Nanobody designs against glutaredoxin

Target, glutaredoxin: MMNHYTIYTMPNCPHCVAAKELFKRDGLQFTEITEFTKEELIGRVGPVRTLPQILIENGEGVHHIGGFTDLQAFRAGKLDTLRKIA

Starting nanobody, numbered sequentially rather than by an antibody scheme: QVQLVESGGGSVQAGGSLRLSCAASGNTSSIIAVGWFRQAPGKEREGVAALFILLGRTYYADSVKGRFTVSLDNAKNTVYLQMNSLKPEDTALYYCAAATRIRSLRFLKAGSYNYWGQGTQVTVSA

The predicted pose of the binder on its target:
Amino acid sequence: MMNHYTIYTMPNCPHCVAAKELFKRDGLQFTEITEFTKEELIGRVGPVRTLPQILIENGEGVHHIGGFTDLQAFRAGKLDTLRKIA
Amino acid sequence: QVQLVESGGGSVQAGGSLRLSCAASGNTSSIIAVGWFRQAPGKEREGVAALFILLGRTYYADSVKGRFTVSLDNAKNTVYLQMNSLKPEDTALYYCAAATRIRSLRFLKAGSYNYWGQGTQVTVSA
């Protein structure tokens, strides 16, 4: 199964747009979630204050990458805790 | 807090079918995945099937692929495990489990799940 990204977004969010552009540019499969409460997101991924928030799923599990800057670091191979996913 | 109650277990002959139910209550909107696990006497607990509710994706152990199907009824907050073409080696205590966190969630690994039911027995005779 190919990796699949999930991105939590809101309207008028430049980093959300940038993250989706990165997904499209690199041909990455993703799902956008726009309907959620802050309490739901924090319960799922921990105390985050920003959007976007990004998950990666493979055939065995799902992991929280973080926000846009974390996505950039992950794609550049700089997030040690997530290197095992690929 | 989430509470899970399994039902639908029982005895059937090989080749038969059973449908297990896992009814969830409490803070059910926090649930992101439901897994079915089983433990036979003298064996380790193993992941059988899982539903990633967030994306509606399903995962199965190789030993049950094509025979078992997991599904969700959102209106009833209930996850089902349809078990077809049952074999004696499917005999086990079956558990429903829920995960509410995505730090690192492996769908068929028990350690990823933070709420558990008490189990329902499935016995398949030859």
């Amino acid at each position: 199964m190919m990796n699949h990204y999930t991105i939590y977004t809101m309207p008028n969010c430049p980093h959300c747009v940038a993250a989706k552009e990165l997904f499209k540019r690199d041909g990455l499969q993703f799902t956008e979630i726009t309907e959620f409460t802050k309490e739901e997101l924090i319960g799922r991924v921990g105390p985050v204050r920003t959007l976007p928030q990004i998950l990666i799923e493979n055939g065995e599990g799902v992991h929280h990458i973080g926000g846009f800057t974390d996505l950039q670091a992950f794609r550049a191979g700089k997030l040690d805790t997530l290197r095992k996913i690929a | 807090q989430v509470q899970l109650v399994e039902s639908g277990g029982g005895s059937v002959q090989a080749g038969g079918s059973l449908r297990l139910s896992c009814a969830a209550s409490g803070n059910t909107s926090s649930i992101i995945a439901v897994g079915w696990f089983r433990q036979a006497p003298g064996k380790e607990r193993e992941g059988v099937a899982a539903l990633f509710i967030l994306l509606g994706r399903t995962y199965y152990a190789d030993s049950v692929k094509g025979r078992f199907t997991v599904s969700l009824d959102n209106a009833k907050n209930t996850v089902y495990l349809q078990m077809n073409s049952l074999k004696p080696e499917d005999t086990a205590l079956y558990y429903c489990a829920a995960a509410t966190r995505i730090r690192s969630l492996r769908f068929l690994k028990a350690g990823s799940y933070n709420y558990w039911g008490q189990g329902t027995q499935v016995t398949v005779s030859a």

None of these binders was made or tested, and all structures and binding effects are predictions.

With Leu55→Met in the binder's CDR2, predicted binding improved greatly over the starting design. Leucine had rested against target Thr31, while methionine only grazed Thr6, Thr31 and Glu57. Binder Arg57 gained contact with target Met1 and binder Phe107 with target Glu57, though binder Leu54 left target Ile33. The flexible, unbranched side chain may have let its neighbors settle, but the contacts did not fully explain so large a gain. This design became the running best.

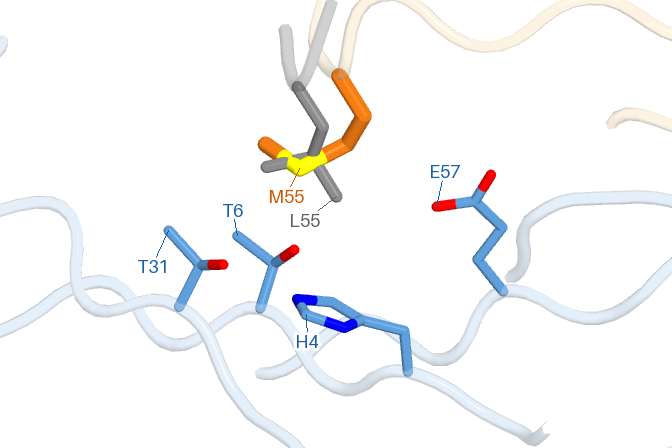
Leu55→Met near target His4, Thr6, Thr31 and Glu57, with the old side chain gray, the new one orange and the target's residues blue. In every panel, a dashed line is a polar contact in that particular model; the description keeps to bonds found in a majority of the models.

The Phe52→Tyr design, also altered in CDR2, was built from the running best and was predicted to be the stronger binder. Both rings lay against target Glu57 and Val62, and binder Leu54 regained target Ile33. The added hydroxyl formed no evident hydrogen bond to the target, so its benefit remained unexplained. Tyr52 was carried forward alongside Met55.

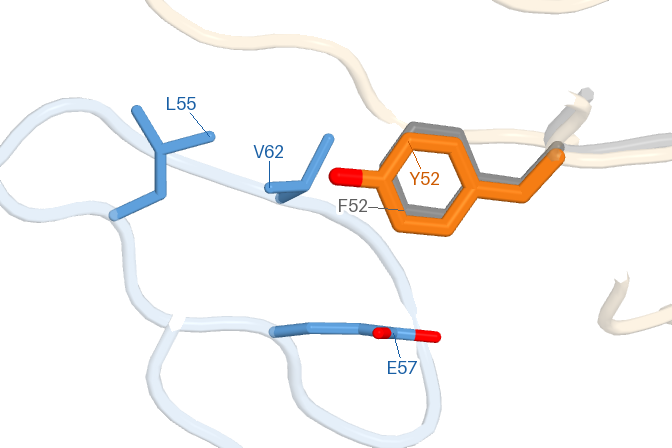
Phe52→Tyr with target Leu55, Glu57 and Val62.

In the modelled complex, the Ser104→His design bound about as favorably as the running best. This CDR3 position kept its hydrogen bond to target His63, and the larger ring also reached target Leu82. The extra contact apparently added little, and serine stayed.

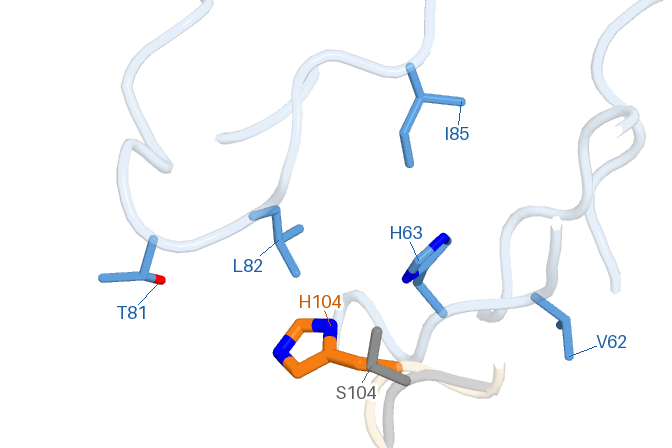
Ser104→His with target Val62, His63 and Leu82.

Ile102→Tyr, in CDR3, was computed to be unfavorable for binding. Isoleucine had packed against target Leu55, Val62 and His63, with a main-chain hydrogen bond to Arg44. Tyrosine kept that bond and leaned on Arg44, but gave up His63. Despite small gains elsewhere, binder Met55 lost target Thr31 and binder Phe107 lost target Glu57. The ring may have been too bulky to fit without disturbing its neighbors, and it was not kept.

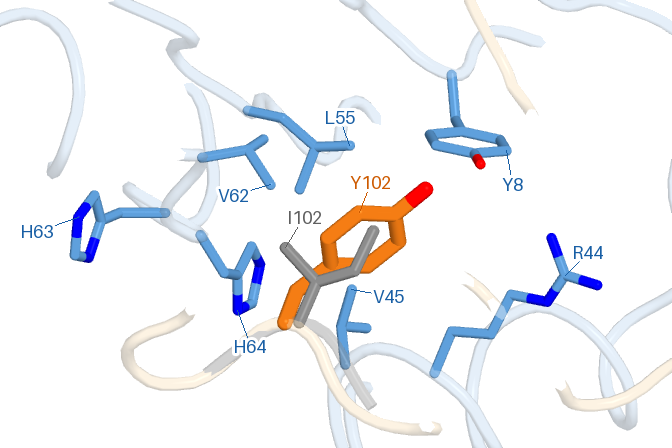
Ile102→Tyr with target Arg44, Leu55, Val62 and His63.

With Ile32→Trp/Arg103→Tyr applied in CDR1 and CDR3, predicted binding was reduced. Isoleucine had touched target Arg44, whereas tryptophan bonded to that residue's backbone and also reached Val45 and Leu55. Tyrosine replaced a loosely engaged arginine and made a main-chain hydrogen bond with target His64. However, binder Ile102 shifted toward target Val45, losing Leu55, His63 and its bond to Arg44. The new contacts seemed to come at the expense of existing ones, though neither swap could be blamed alone. Both were dropped.

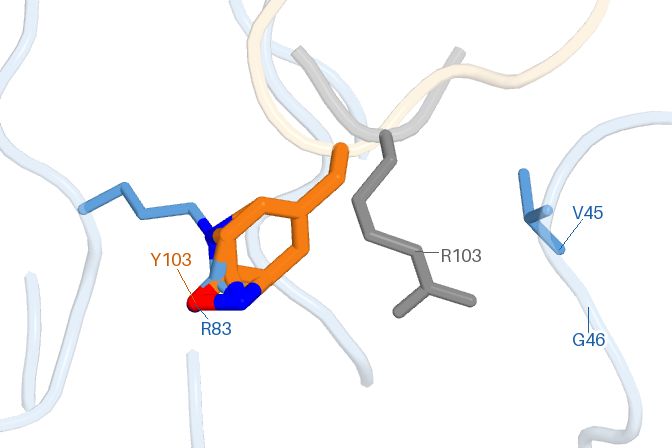
Arg103→Tyr with target Val45, Gly46 and Arg83.

For Tyr52→Met, predicted binding deteriorated sharply relative to the running best. Methionine still reached target Val62 but not Glu57, and binder Arg57 also stopped packing against Glu57. A new hydrogen bond between binder Ser29 and target Arg44 did not compensate. A flat ring probably spanned Glu57 and Val62 in a way the flexible chain could not, so tyrosine stayed.

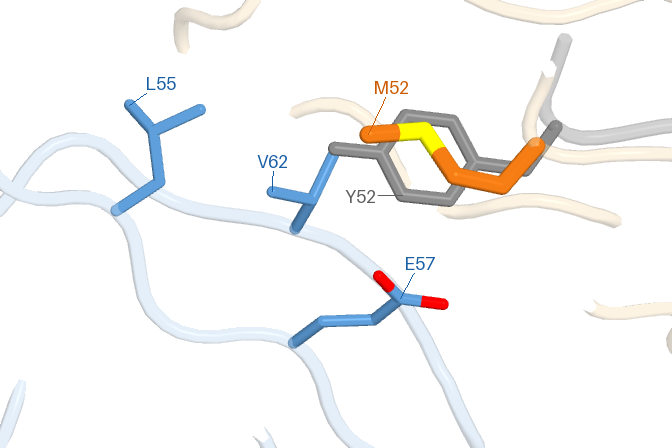
Tyr52→Met with target Leu55, Glu57 and Val62.

The Arg101→Tyr design, altered in CDR3, was predicted to be neither clearly stronger nor weaker than the running best. Both side chains merely brushed target Gly43 and Arg44, which probably explains why exchanging a charge for a ring mattered so little. Binder Leu54 lost target Ile33 at no apparent cost. Arginine was retained.

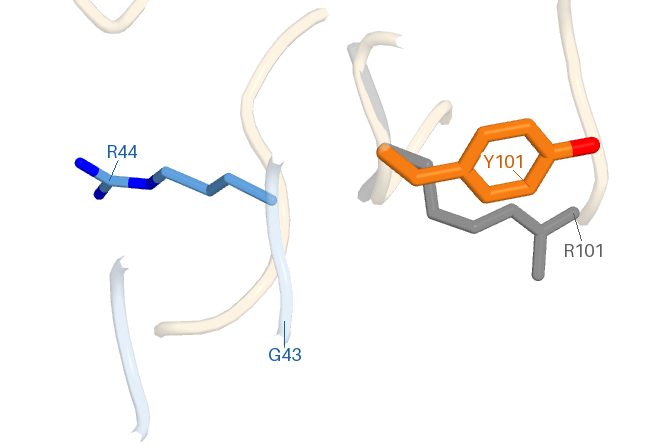
Arg101→Tyr with target Gly43 and Arg44.

In the modelled complex, the Tyr52→Leu/Ser104→Gly design bound far less favorably than the running best. Leucine, like methionine, held target Val62 but lost Glu57, and glycine gave up serine's hydrogen bond to target His63. Binder Phe107 also moved from target Glu57 to Gly59. The result fitted a need for a ring at binder position 52, although glycine's flexibility and the missing bond could have contributed. Neither swap was kept.

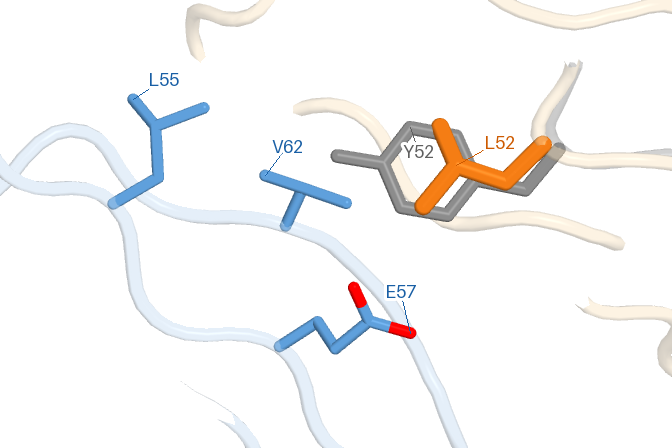
Tyr52→Leu with target Leu55, Glu57 and Val62.

Phe107→Tyr, in CDR3, was computed to be unfavorable for binding. Phenylalanine had covered target Glu57, Glu60, Gly61 and Val62. Tyrosine kept the main-chain hydrogen bond to Glu60 but shifted toward Gly59, away from Glu57 and Val62, and binder Tyr59 lost its hydrogen bond to target Glu57. The hydroxyl may have fitted poorly where the bare ring had sat. Phenylalanine stayed.

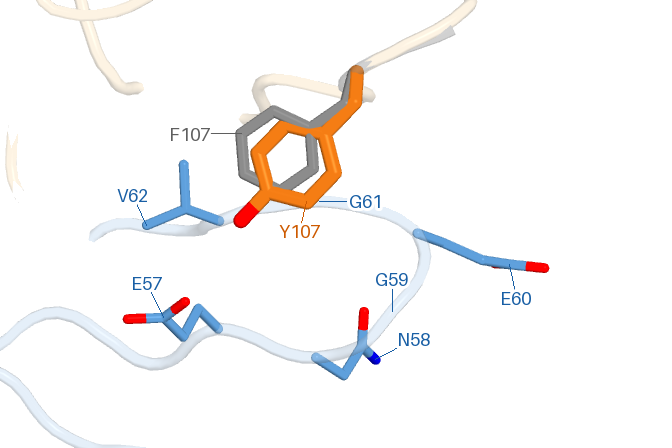
Phe107→Tyr with target Glu57 through Val62.

With Arg57→Lys applied in CDR2, predicted binding was reduced. Lysine preserved the salt bridge to target Glu57 but lost arginine's contact with target Met1. Binder Tyr59 and Phe107 also lost their hydrogen bond and packing, respectively, with target Glu57. Charge alone seemed insufficient, perhaps because arginine's broad guanidinium group offered more packing surface. The swap was dropped.

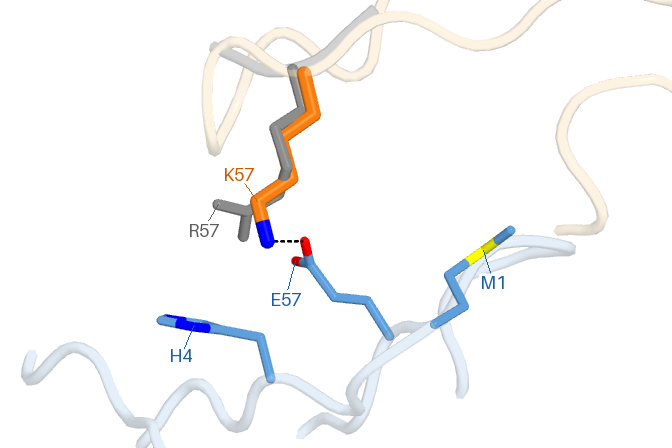
Arg57→Lys with target Met1, His4 and Glu57.

For Ile102→Thr/Phe107→Trp, predicted binding improved on the running best. Threonine surrendered isoleucine's packing and main-chain bond, and only grazed target Arg44. Tryptophan kept all of phenylalanine's contacts, added target Gly59 and hydrogen-bonded to the backbone of target Asn58, as its indole NH allows and phenylalanine's ring does not. Binder Arg103 also gained packing and a backbone hydrogen bond with target His63. The wider ring plausibly suited this glycine-rich turn, while the smaller threonine may have let CDR3 resettle, but their contributions were not separated. Both swaps entered the running best.

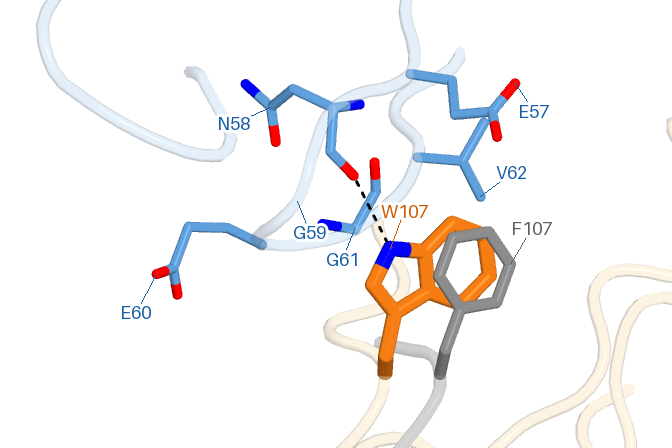
Phe107→Trp with target Glu57 through Val62.

The Tyr52→Phe/Thr102→Val design was predicted to be much the weaker binder, and it sat differently on the target. Phenylalanine made no lasting contact where tyrosine had held target Glu57 and Val62, and valine brushed target His63 instead of Arg44. Binder Arg103 lost its packing on target His63 and its main-chain bond with His64, while binder Leu54 left target Ile33. Each swap removed a hydroxyl, but the changed pose obscured which mattered. Neither was kept.

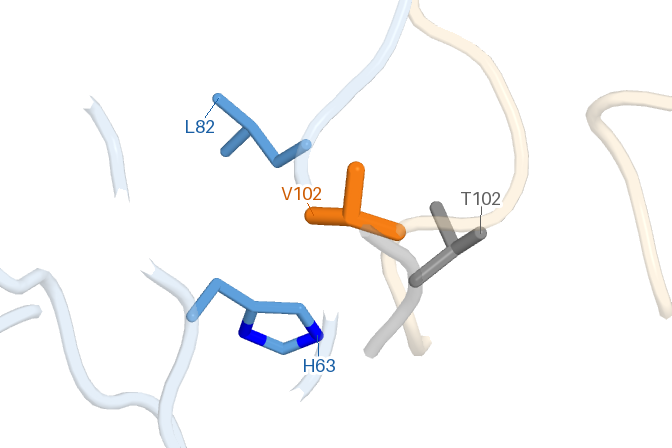
Thr102→Val with target His63 and Leu82, the old binder laid onto the new pose.

In the models, the Leu105→Trp/Trp107→Leu design bound far less favorably than the running best, and its position on the target was uncertain. Binder Leu105 had packed against target Val62 and paired with its backbone, while Trp107 had covered the adjoining turn. Exchanging them may have crowded one site and underfilled the other, but no reliable contacts were available to show this. The running best stood.

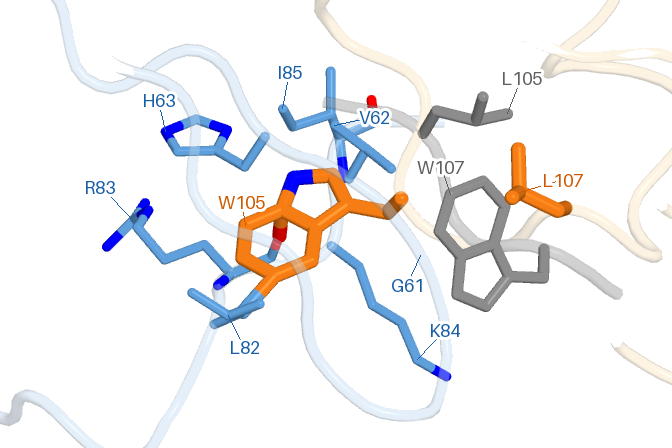
Leu105→Trp/Trp107→Leu with target Gly61, Val62, His63 and Leu82.

Arg103→His/Ser104→Gln was computed to be strongly unfavorable for binding. In the running best, Arg103 had packed along target His63 and His64 and made hydrogen bonds along the stretch from His63 to Ile65. Histidine scarcely reached His63. Glutamine, replacing a serine that by then made only light contact, engaged target His63 and Ile85, and binder Thr102 took over the main-chain bond to His64. These gains apparently could not replace the long arginine's network, though the swaps were not tried separately. Both were dropped.

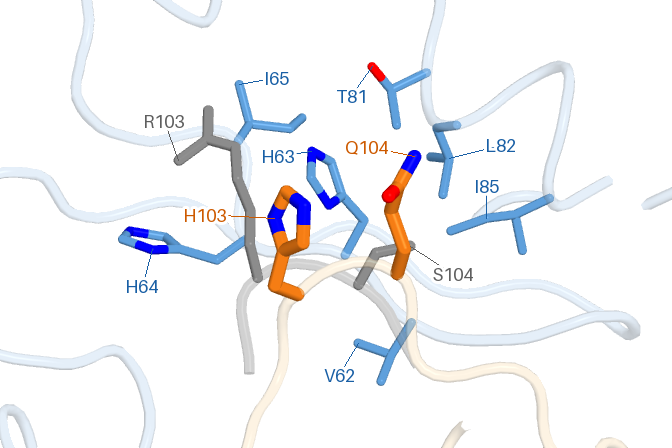
Arg103→His/Ser104→Gln with target His63, His64, Ile65 and Ile85.

With Met55→Lys/Tyr59→Lys applied in CDR2, predicted binding was greatly reduced. Lys55 exchanged methionine's packing on target Thr31 for hydrogen bonds to His4 and Thr31. Lys59 formed a salt bridge with target Glu60, but abandoned tyrosine's packing on Met1, Glu57 and Gly59 and its hydrogen bond to Glu57. Charged groups pay to shed water, so the new polar contacts may not have repaid the lost packing. Neither lysine was kept.

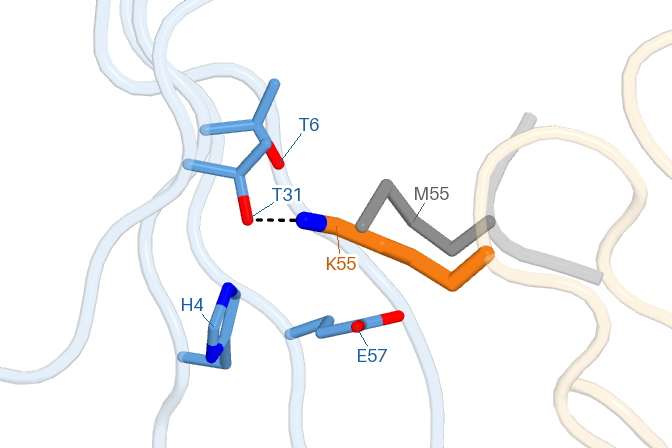
Met55→Lys with target His4, Thr6, Thr31 and Glu57.

For Leu54→Val/Arg57→Tyr, predicted binding deteriorated sharply, and the binder could not be placed reliably. Leu54 had reached target Ile33, and binder Arg57 had touched target Met1 and paired its charge with Glu57. Valine is shorter and tyrosine cannot form that salt bridge, so either could have weakened the hold of CDR2. The running best was unchanged.

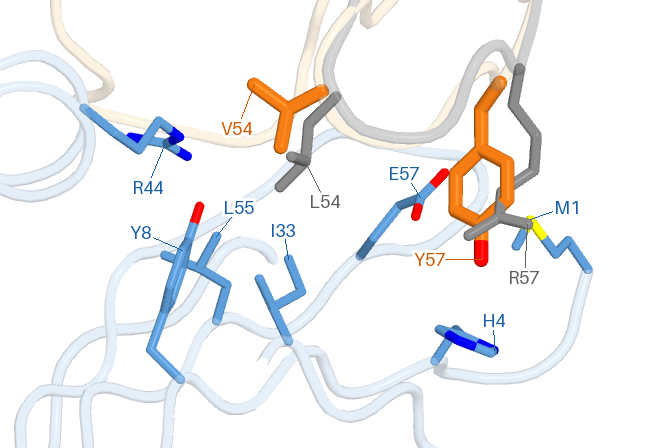
Leu54→Val/Arg57→Tyr with target Met1, Ile33 and Glu57, the variant laid onto the earlier design's pose.

The Tyr52→Phe/Trp107→Glu design was predicted to be far weaker than the running best, again with no dependable binding position. Both original rings had lain against target Glu57 and Val62. Glutamate removed a broad surface and would bring negative charge near target Glu57 and Glu60, making repulsion plausible, though the return to Phe52 may also have hurt. Both swaps were dropped.

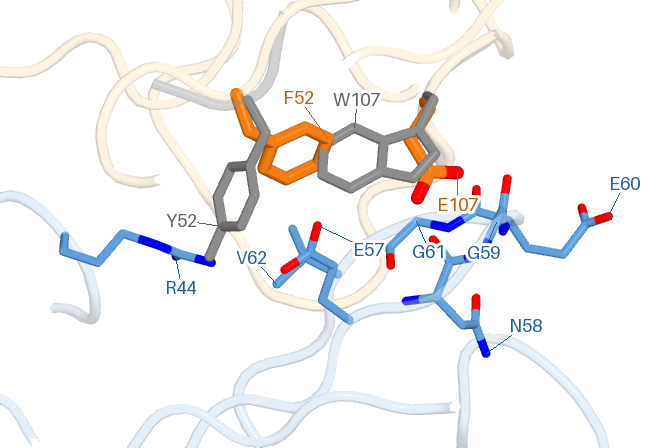
Tyr52→Phe/Trp107→Glu with target Glu57, Glu60 and Val62, the variant laid onto the earlier design's pose.

In the modelled complex, Arg57→Lys, now tried alongside Thr102 and Trp107, gave less favorable binding than the running best. Lysine again kept the salt bridge to target Glu57 and lost target Met1, this time with no other contacts lost. That supported the inference that arginine's shape mattered as well as its charge, and arginine stayed.

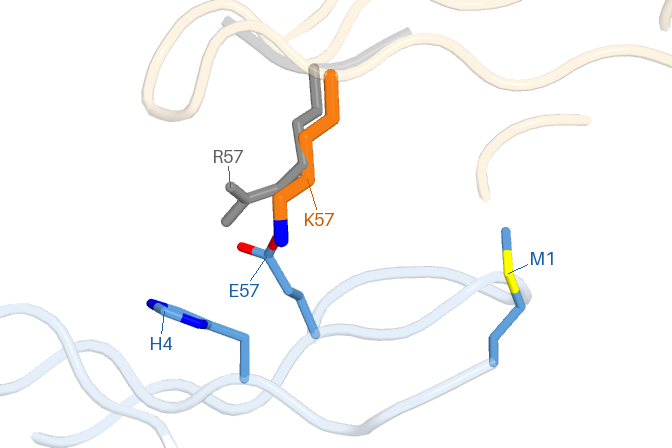
Arg57→Lys with target Met1, His4 and Glu57.

The overall best design carried Phe52→Tyr/Leu55→Met/Ile102→Thr/Phe107→Trp. It was predicted to bind far better than the starting nanobody, with a confidently modelled interface.

Its sequence: QVQLVESGGGSVQAGGSLRLSCAASGNTSSIIAVGWFRQAPGKEREGVAALYILMGRTYYADSVKGRFTVSLDNAKNTVYLQMNSLKPEDTALYYCAAATRTRSLRWLKAGSYNYWGQGTQVTVSA

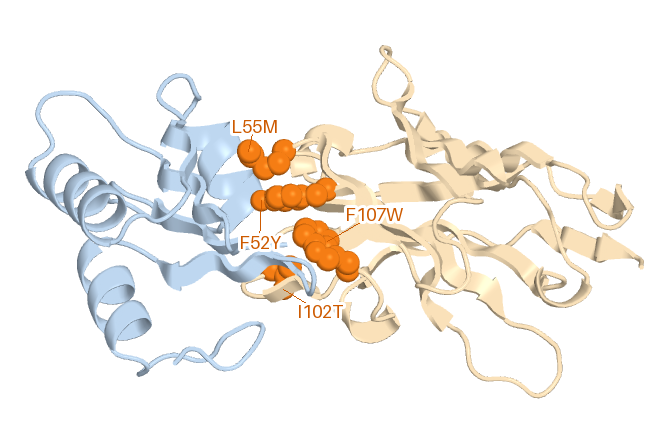
The whole final complex, with the target pale blue, the binder pale orange and the side chains that differ from the start shown as orange spheres.

The predictions favored a binder that gripped the target from Glu57 to Ile65. Around target Glu57, they favored tyrosine at binder position 52, arginine at 57 for both charge and packing, and a retained Tyr59, with flexible Met55 beside target Thr31. In CDR3, they favored tryptophan at 107 across the target's turn together with a small threonine at 102, while Leu105 and the long Arg103 supplied backbone pairing with target Val62 and His64. Binder positions 101 and 104 each tolerated a ring when changed alone.

The predictions argued against a nonaromatic side chain at binder position 52, lysine at 57, and tyrosine at 102 or 107. Less certainly, since the swaps came in pairs, they disfavored lysines at 55 and 59, shortening Arg103, and replacing Trp107 with an aliphatic or acidic residue. New hydrogen bonds and salt bridges generally did not improve predicted binding when established packing was lost around target Glu57.